Biochemist: The target is a PqqA binding protein from Pseudomonadota: MSTPDDAPMPRITRHYRLQWEAVQDCHVLLYPEGMVKLNRSAAEILLRCDGTRTVAAIVAELEQAFDTGGLRSEVEDFLGHARHQRWIDA

The starting antibody Fv is: VH: EVQLVESGAEVKKPGSSVKVSCKASGDSIVDSTISWVRQAPGQGLEWMGGILIIFGHANYAQKFQGRVTITADESTSTAYMELSSLRSEDTAVYYCARRRLIKRGTRYYDDPNQVWGQGTTVTVSS VL: QSALTQPASVSGSLGQSVTISCTGSSSDLIGGNVVSWYQQHPGKAPNLMIYDSKRASGVSNRFSGSKSGNTASLTISGLQAEDEADYYCSSSLIRIRGVFGGGTKLTVL

In silico complex, binder last:
Amino acid sequence: MSTPDDAPMPRITRHYRLQWEAVQDCHVLLYPEGMVKLNRSAAEILLRCDGTRTVAAIVAELEQAFDTGGLRSEVEDFLGHARHQRWIDA
Amino acid sequence: EVQLVESGAEVKKPGSSVKVSCKASGDSIVDSTISWVRQAPGQGLEWMGGILIIFGHANYAQKFQGRVTITADESTSTAYMELSSLRSEDTAVYYCARRRLIKRGTRYYDDPNQVWGQGTTVTVSS
Amino acid sequence: QSALTQPASVSGSLGQSVTISCTGSSSDLIGGNVVSWYQQHPGKAPNLMIYDSKRASGVSNRFSGSKSGNTASLTISGLQAEDEADYYCSSSLIRIRGVFGGGTKLTVL
């Protein structure tokens, strides 16, 4: 169990915008020179990356929303990828 | 309506592995769970495990922990169940079953409808 | 042995009602969980009849599910010949994790 008070609060990088794209029927991350299409899990996680939620809080909300447990490793794997791609800060 | 097509019957030797596929036709499986259930001849239904596809998150019955692996490939709308270290009591029909998730507000609920494959017969004999 | 206990068989006459029970070995298996009922004819895949006390789409209103305490029940009224099948309960603790009862053979007389 992590220490929530010290945990970072992931936030989408300021020059990216998360947006629903009706033509593509998915969420996208928009940036000045293009966009990234998001699969459903990426969209669900990034919608909660607004700087107000720890990773533990994001996991808890997703586990409640999908009525399942044990999503922490999947969420952490995605967030690691998102940090590497510089889609999020923290 | 979505249909599930399972891979063909298999005859296997003890100690080997089998991988059964379950392909959804009609629509994407991303907003679904897939469960795997087996039935030995003359026996009841036995839940083996399942997968929440949107996260690639699988759960297994304790009896099969360590021998079963369940995965999905969203791009081909196919789920897989692999059972290793086969023995004669693994002789059974293996079913996949799909349930769609419906979003209402912030939560996802199970569609009360469920679609089943026709089953894959796996025979383990020496 | 299953954590959910069903009678091995039940029988009833055409037009009558039968009830199939499903009893959990612990207090939480029924009362705290989603309980489902499946029908299986010989040589065919199971078919979901009841999910959390609701009929699945296309299922006759002759089928109803209920639960009380540590027991879930499937009631089939107005028995018809095609109701002769095996019936399984299942209990889901959380999504994609569950257990089946041992099954009940229904004979229509």
């Amino acid at each position: 169990m992590s220490t929530p008070d010290d945990a970072p609060m992931p936030r989408i990088t300021r020059h990216y915008r998360l947006q629903w794209e009706a033509v593509q029927d998915c969420h996208v991350l928009l940036y000045p020179e293009g966009m990234v299409k998001l699969n459903r899990s990426a969209a669900e996680i990034l919608l909660r990356c607004d700087g107000t939620r720890t990773v533990a809080a994001i996991v808890a909300e997703l586990e409640q929303a999908f009525d399942t447990g044990g999503l922490r490793s999947e969420v952490e794997d995605f967030l690691g990828h998102a940090r590497h791609q510089r889609w999020i800060d923290a | 309506e979505v249909q599930l097509v399972e891979s063909g019957a298999e005859v296997k030797k003890p100690g080997s592995s089998v991988k059964v596929s379950c392909k959804a036709s009609g629509d994407s499986i991303v907003d679904s769970t897939i469960s795997w259930v087996r039935q030995a001849p003359g026996q009841g239904l036995e839940w083996m495990g399942g997968i929440l596809i949107i996260f690639g998150h699988a759960n297994y019955a304790q009896k099969f922990q360590g021998r079963v692996t369940i995965t999905a490939d969203e791009s081909t709308s196919t789920a897989y169940m692999e059972l290793s270290s086969l023995r004669s009591e693994d002789t059974a029909v293996y079913y996949c079953a799909r349930r769609r998730l419906i979003k209402r507000g912030t939560r996802y609920y199970d569609d009360p409808n469920q679609v089943w494959g026709q089953g894959t017969t796996v025979t383990v004999s020496s | 042995q299953s954590a959910l206990t069903q009678p091995a068989s039940v029988s009833g006459s055409l037009g009558q009602s039968v009830t199939i029970s499903c009893t959990g070995s612990s207090s939480d298996l029924i009362g705290g969980n989603v309980v489902s009922w499946y029908q299986q004819h010989p040589g065919k895949a199971p078919n979901l009849m009841i999910y959390d006390s609701k009929r699945a789409s296309g299922v006759s209103n002759r089928f109803s599910g209920s639960k009380s305490g540590n027991t879930a029940s499937l009631t089939i009224s107005g028995l018809q010949a095609e109701d002769e099948a095996d019936y399984y309960c299942s209990s889901s603790l959380i999504r994609i994790r569950g257990v089946f009862g041992g099954g009940t053979k229904l004979t229509v007389l």

How does it sit?

Structural biologist: I number sequentially along each chain, marking antibody residues HC (heavy) or LC (light); unmarked residues are the target's. HC F55 nestles among S41, I45, L62, F66 and L71, and HC L52, HC I54 and HC Y108 also surround F66. HC D31 forms a salt bridge with R40, while HC H57 and LC R95 hold the loop from D67 to G70. All structures and outcomes here are computed, with no experiment to confirm them.

Biochemist: So if I introduce HC T33A + LC I94Q, does binding go down?

Structural biologist: No, predicted binding goes up, making this the current lead. In CDR-L3, isoleucine only grazes the target loop, whereas glutamine rests against T68 and hydrogen-bonds to the G69 backbone. Elsewhere, HC K103 gains a salt bridge to E44. A polar partner plausibly suits that exposed backbone, though HC T33A, with no stable contact, may also contribute.

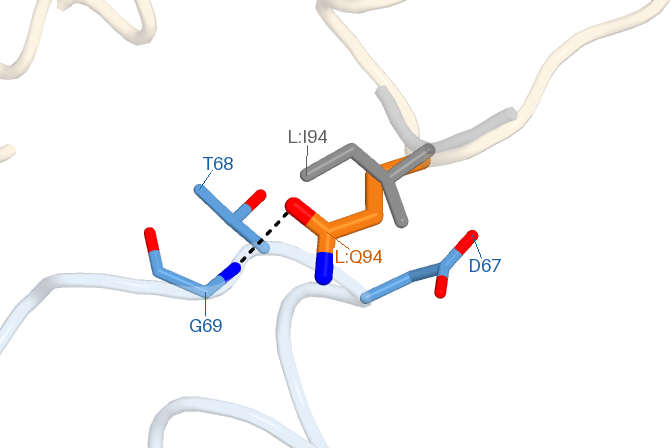
LC I94Q beside D67, T68 and G69, with the old side chain gray, the new one orange and target residues blue. These views use one predicted model apiece and draw its polar contacts as dashes; the text follows the consensus of the predictions, so the two can differ.

Biochemist: What verdict would you give HC Y108W + LC V34I?

Structural biologist: Neutral; predicted binding is about flat, so the lead stays. In CDR-H3, tryptophan gives up tyrosine's hydrogen bonds to R40 and E44 but lies against both, keeping the F66 contact and the backbone bond to A65. That suggests the ring matters more than the hydroxyl. LC position 34 makes no lasting contact either way.

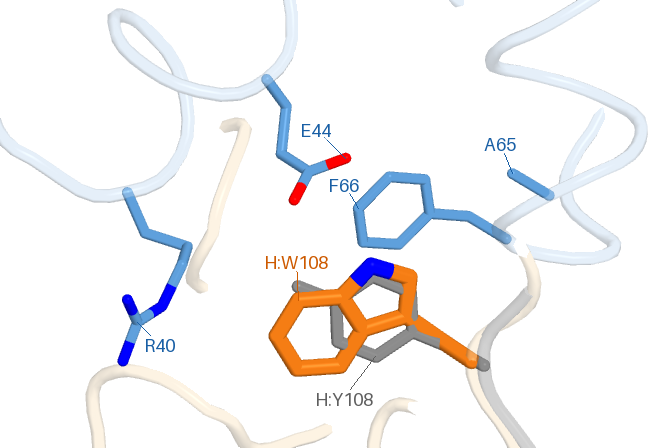
HC Y108W with target R40, E44, A65 and F66.

Biochemist: What is the expected outcome of HC I54Y + HC Y108I relative to the current lead?

Structural biologist: Likely much impaired. HC I108 still touches A65 and F66 but loses all of tyrosine's hydrogen bonds, while HC Y54 trades S41 for E44. Either the missing ring in CDR-H3 or the added bulk in CDR-H2 could be responsible.

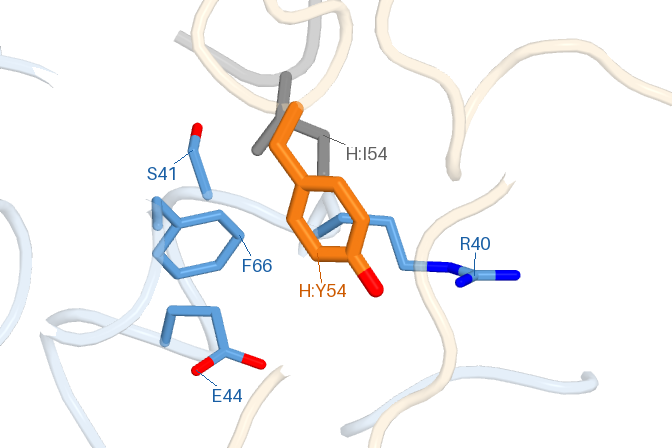
HC I54Y with target R40, S41, E44 and F66.

Biochemist: I only have budget for mutants that improve binding. Does HC F55I + HC G56N + HC N59Q qualify?

Structural biologist: It doesn't; predicted binding falls sharply. HC I55 keeps S41 and F66 but no longer reaches I45, L62 or L71, and the HC D31 salt bridge disappears. HC N56, like glycine, only brushes E74. HC Q59 adds hydrogen bonds to T68 and G69, which apparently cannot offset an underfilled hydrophobic pocket.

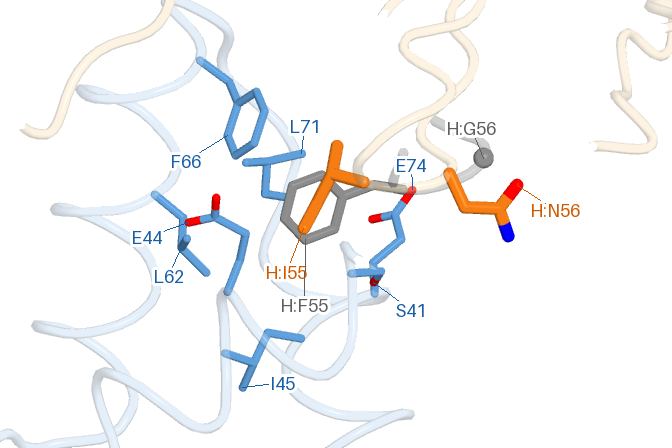
HC F55I + HC G56N with target residues including I45, L62, F66, L71 and E74.

Biochemist: Weaker or stronger with HC D31Q + HC L52S + HC G56Y?

Structural biologist: Far weaker in the prediction, with no reliable placement to read contacts from. Glutamine removes the charge that pairs with R40, serine shortens the side chain covering F66 and T68, and tyrosine replaces a flexible glycine near E74. Any of these could hurt.

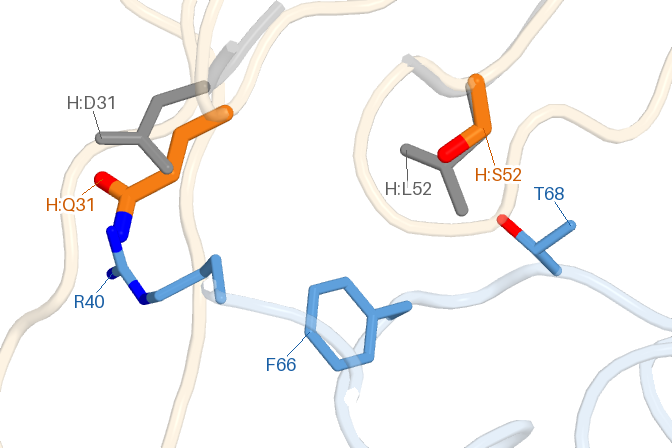
HC L52S + HC D31Q overlaid on the earlier pose, with target R40, F66 and T68.

Biochemist: Might HC I53V + LC L29D + LC R97S be expected to bind more poorly?

Structural biologist: No; it is expected to bind better, and becomes the current lead. None of these positions holds the target before or after. LC Q94 gains a contact with D67, but the contacts don't reveal which mutation helps or why.

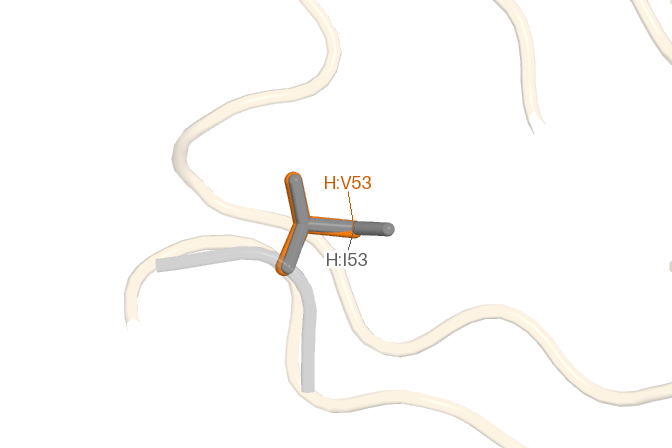
HC I53V, with no target residue near enough to draw.

Biochemist: If I introduce HC H57S + LC R95H, does binding drop?

Structural biologist: Yes, modelled binding drops steeply. HC H57 hydrogen-bonds to E74 and the backbone of G69 and G70; serine, probably too short, merely skims the loop. LC H95 keeps the hydrogen bond to the F66 backbone but loses the backbone pairing with D67. LC Q94 also releases G69, so both chains loosen their hold.

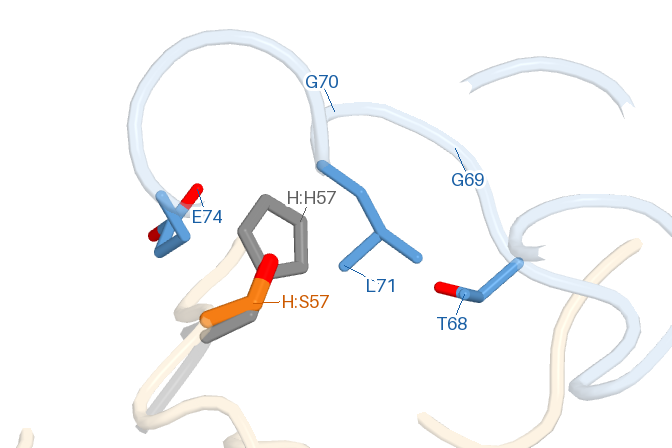
HC H57S with target T68, G69, G70, L71 and E74.

Biochemist: Your verdict on HC L101I + LC R95G?

Structural biologist: Strongly unfavourable; predicted binding plunges, and no trustworthy arrangement emerges. HC L101 has no regular target partner, so I suspect the loss of LC R95. Its backbone pairs with D67, and glycine might make that stretch too flexible, besides removing the side chain. The two mutations aren't separated, though.

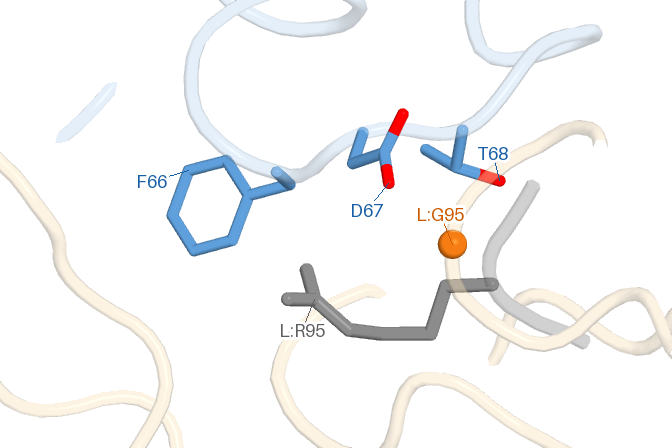
LC R95G with target F66, D67 and T68.

Biochemist: How should LC D29L + LC Q94L compare with the current lead?

Structural biologist: Binding is expected to be badly impaired. LC L94 still lies against D67 and T68, but has no amide to hydrogen-bond with G69. That fits a preference for a polar side chain here. However, LC D29L, though out of contact, undoes part of an improving set and may share the blame.

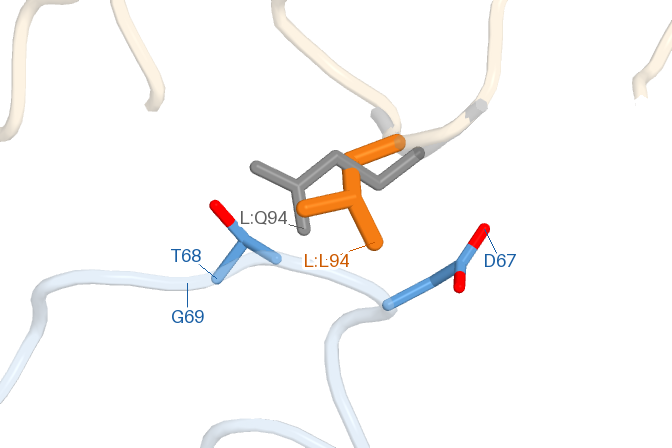
LC Q94L with target D67, T68 and G69.

Biochemist: Does LC Q94L + LC R95Y earn a place in my budget?

Structural biologist: It doesn't; computed binding goes far down. The hydrogen bonds these positions make to F66, D67 and G69 vanish, leaving only glancing contacts, and HC L52 loses T68. Hydrophobic bulk seems a poor substitute for bonding to this backbone.

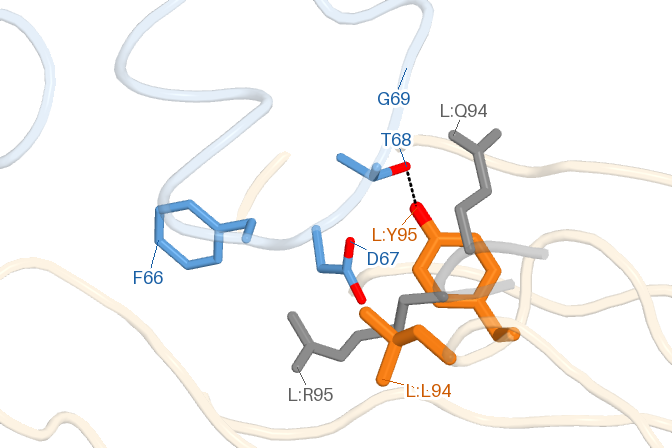
LC R95Y + LC Q94L with target F66, D67, T68 and G69.

Biochemist: Weaker or stronger with HC F55R + LC R95Y?

Structural biologist: Predicted to be much weaker, with the docking too uncertain to interpret. Putting a charge where phenylalanine meets I45, L62 and L71 is probably costly, but LC R95Y also appears in the previous mutant and could do the damage itself.

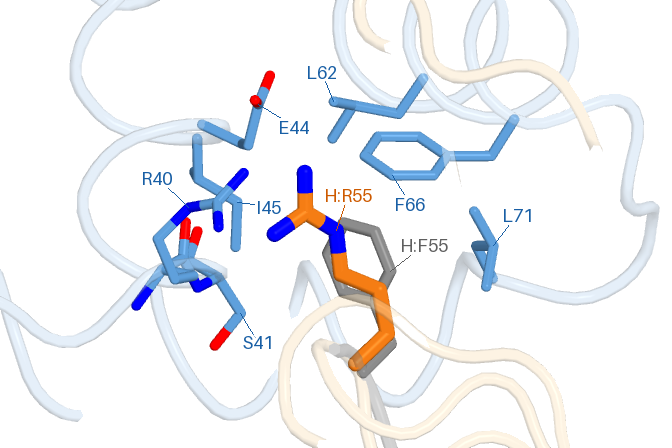
HC F55R overlaid on the earlier pose, with target residues including I45, L62, F66 and L71.

Biochemist: Would you expect HC R99F + LC G32N to bind more poorly?

Structural biologist: No; better binding is predicted, and this becomes the current lead. Neither position, in CDR-H3 or CDR-L1, engages the target before or after, so direct contacts don't explain the gain. The salt bridge from HC K103 to E44 disappears, suggesting it is dispensable.

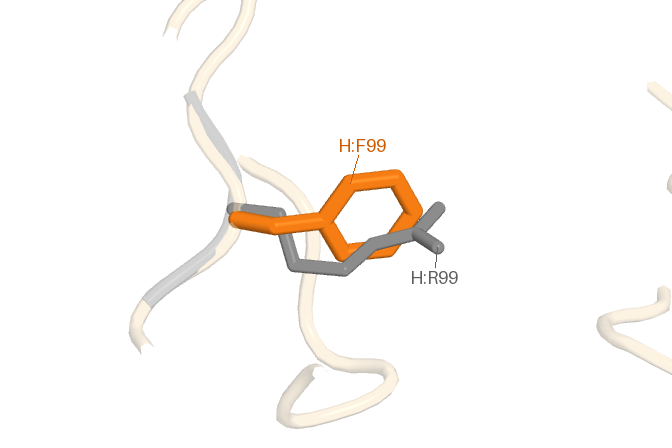
HC R99F, with no target residue close enough to show.

Biochemist: If I make HC G56Y + HC T106W + HC R107V, does binding go down?

Structural biologist: Yes, predicted binding drops heavily, and the complex has no dependable geometry. In the lead, HC R107 leans on Q64, while HC G56 and HC T106 just graze E74 and A65, respectively. Large rings may not fit those margins, and valine may fall short of Q64.

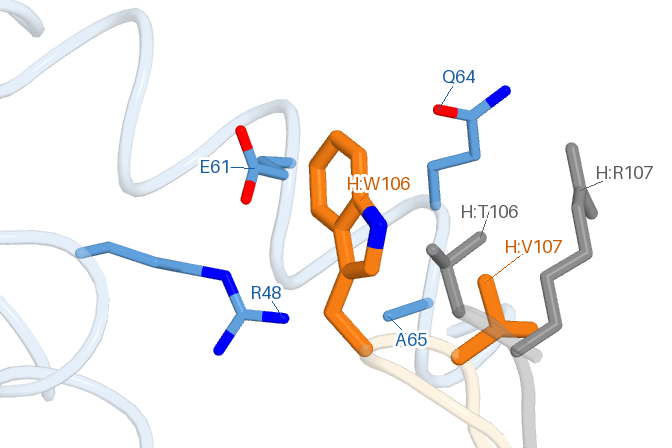
HC R107V + HC T106W overlaid on the earlier pose, with target R48, E61, Q64 and A65.

Biochemist: How would you judge HC L101I + HC Y108R?

Structural biologist: Very unfavourable for predicted binding. HC R108 touches D67, abandoning tyrosine's contacts with R40, E44, A65 and F66, and HC H57 loses its bond to G70. HC I101 settles against F66 without rescuing the mutant. This again suggests that HC position 108 needs an aromatic ring.

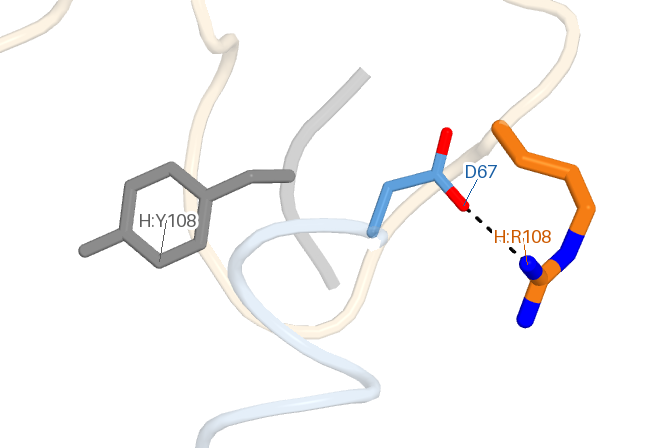
HC Y108R near target D67, with the old binder overlaid on the new pose.

Biochemist: What do you expect of HC L52Y + HC H57T + HC Y108M against the current lead?

Structural biologist: Severely impaired binding is expected, and no credible binding mode emerges. These mutations alter the leucine against F66 and T68, the histidine holding the loop, and the ring beside R40 and E44 all at once, so I can't apportion the loss.

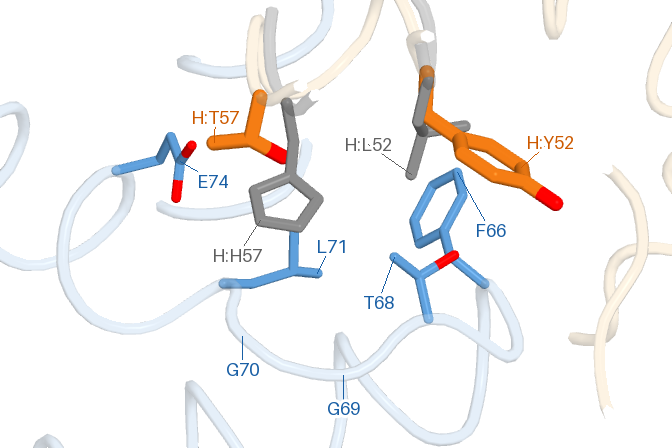
HC H57T + HC L52Y overlaid on the earlier pose, with target F66, T68, G69, G70, L71 and E74.

Biochemist: Which design comes out best overall?

Structural biologist: The one carrying HC T33A + HC I53V + HC R99F + LC L29D + LC G32N + LC I94Q + LC R97S. It has a confidently modelled interface and is predicted to bind far better than the start: VH: EVQLVESGAEVKKPGSSVKVSCKASGDSIVDSAISWVRQAPGQGLEWMGGILVIFGHANYAQKFQGRVTITADESTSTAYMELSSLRSEDTAVYYCARFRLIKRGTRYYDDPNQVWGQGTTVTVSS VL: QSALTQPASVSGSLGQSVTISCTGSSSDDIGNNVVSWYQQHPGKAPNLMIYDSKRASGVSNRFSGSKSGNTASLTISGLQAEDEADYYCSSSLQRISGVFGGGTKLTVL

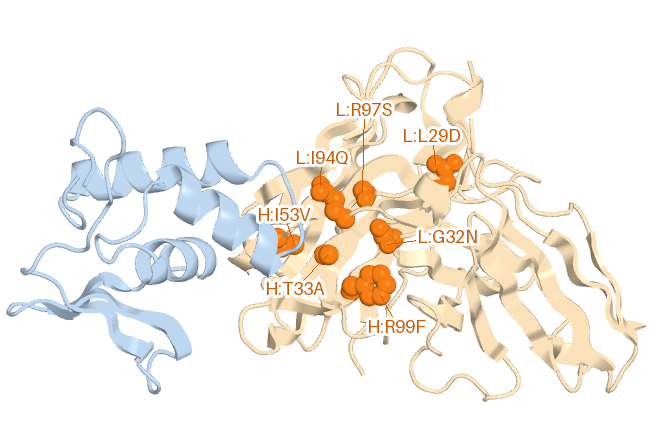
The final complex, with the target pale blue, the binder pale orange and side chains that differ from the start as orange spheres.

Biochemist: What does this target want from a binder?

Structural biologist: The predictions favour hydrophobic packing around F66 and hydrogen bonds along the adjoining loop. For packing, that means phenylalanine at HC 55 reaching I45, L62 and L71, aliphatic side chains at HC 52 and HC 54, and tyrosine or tryptophan at HC 108. For the loop, it means histidine at HC 57, glutamine at LC 94 and arginine at LC 95. Aspartate at HC 31 complements R40, and positions outside direct contact can offer further gains.

They disfavour shrinking or charging the aromatic anchors, removing the loop's hydrogen-bond partners, and crowding CDR-H2 with extra rings. Since every mutant combines mutations, each of these preferences remains an inference.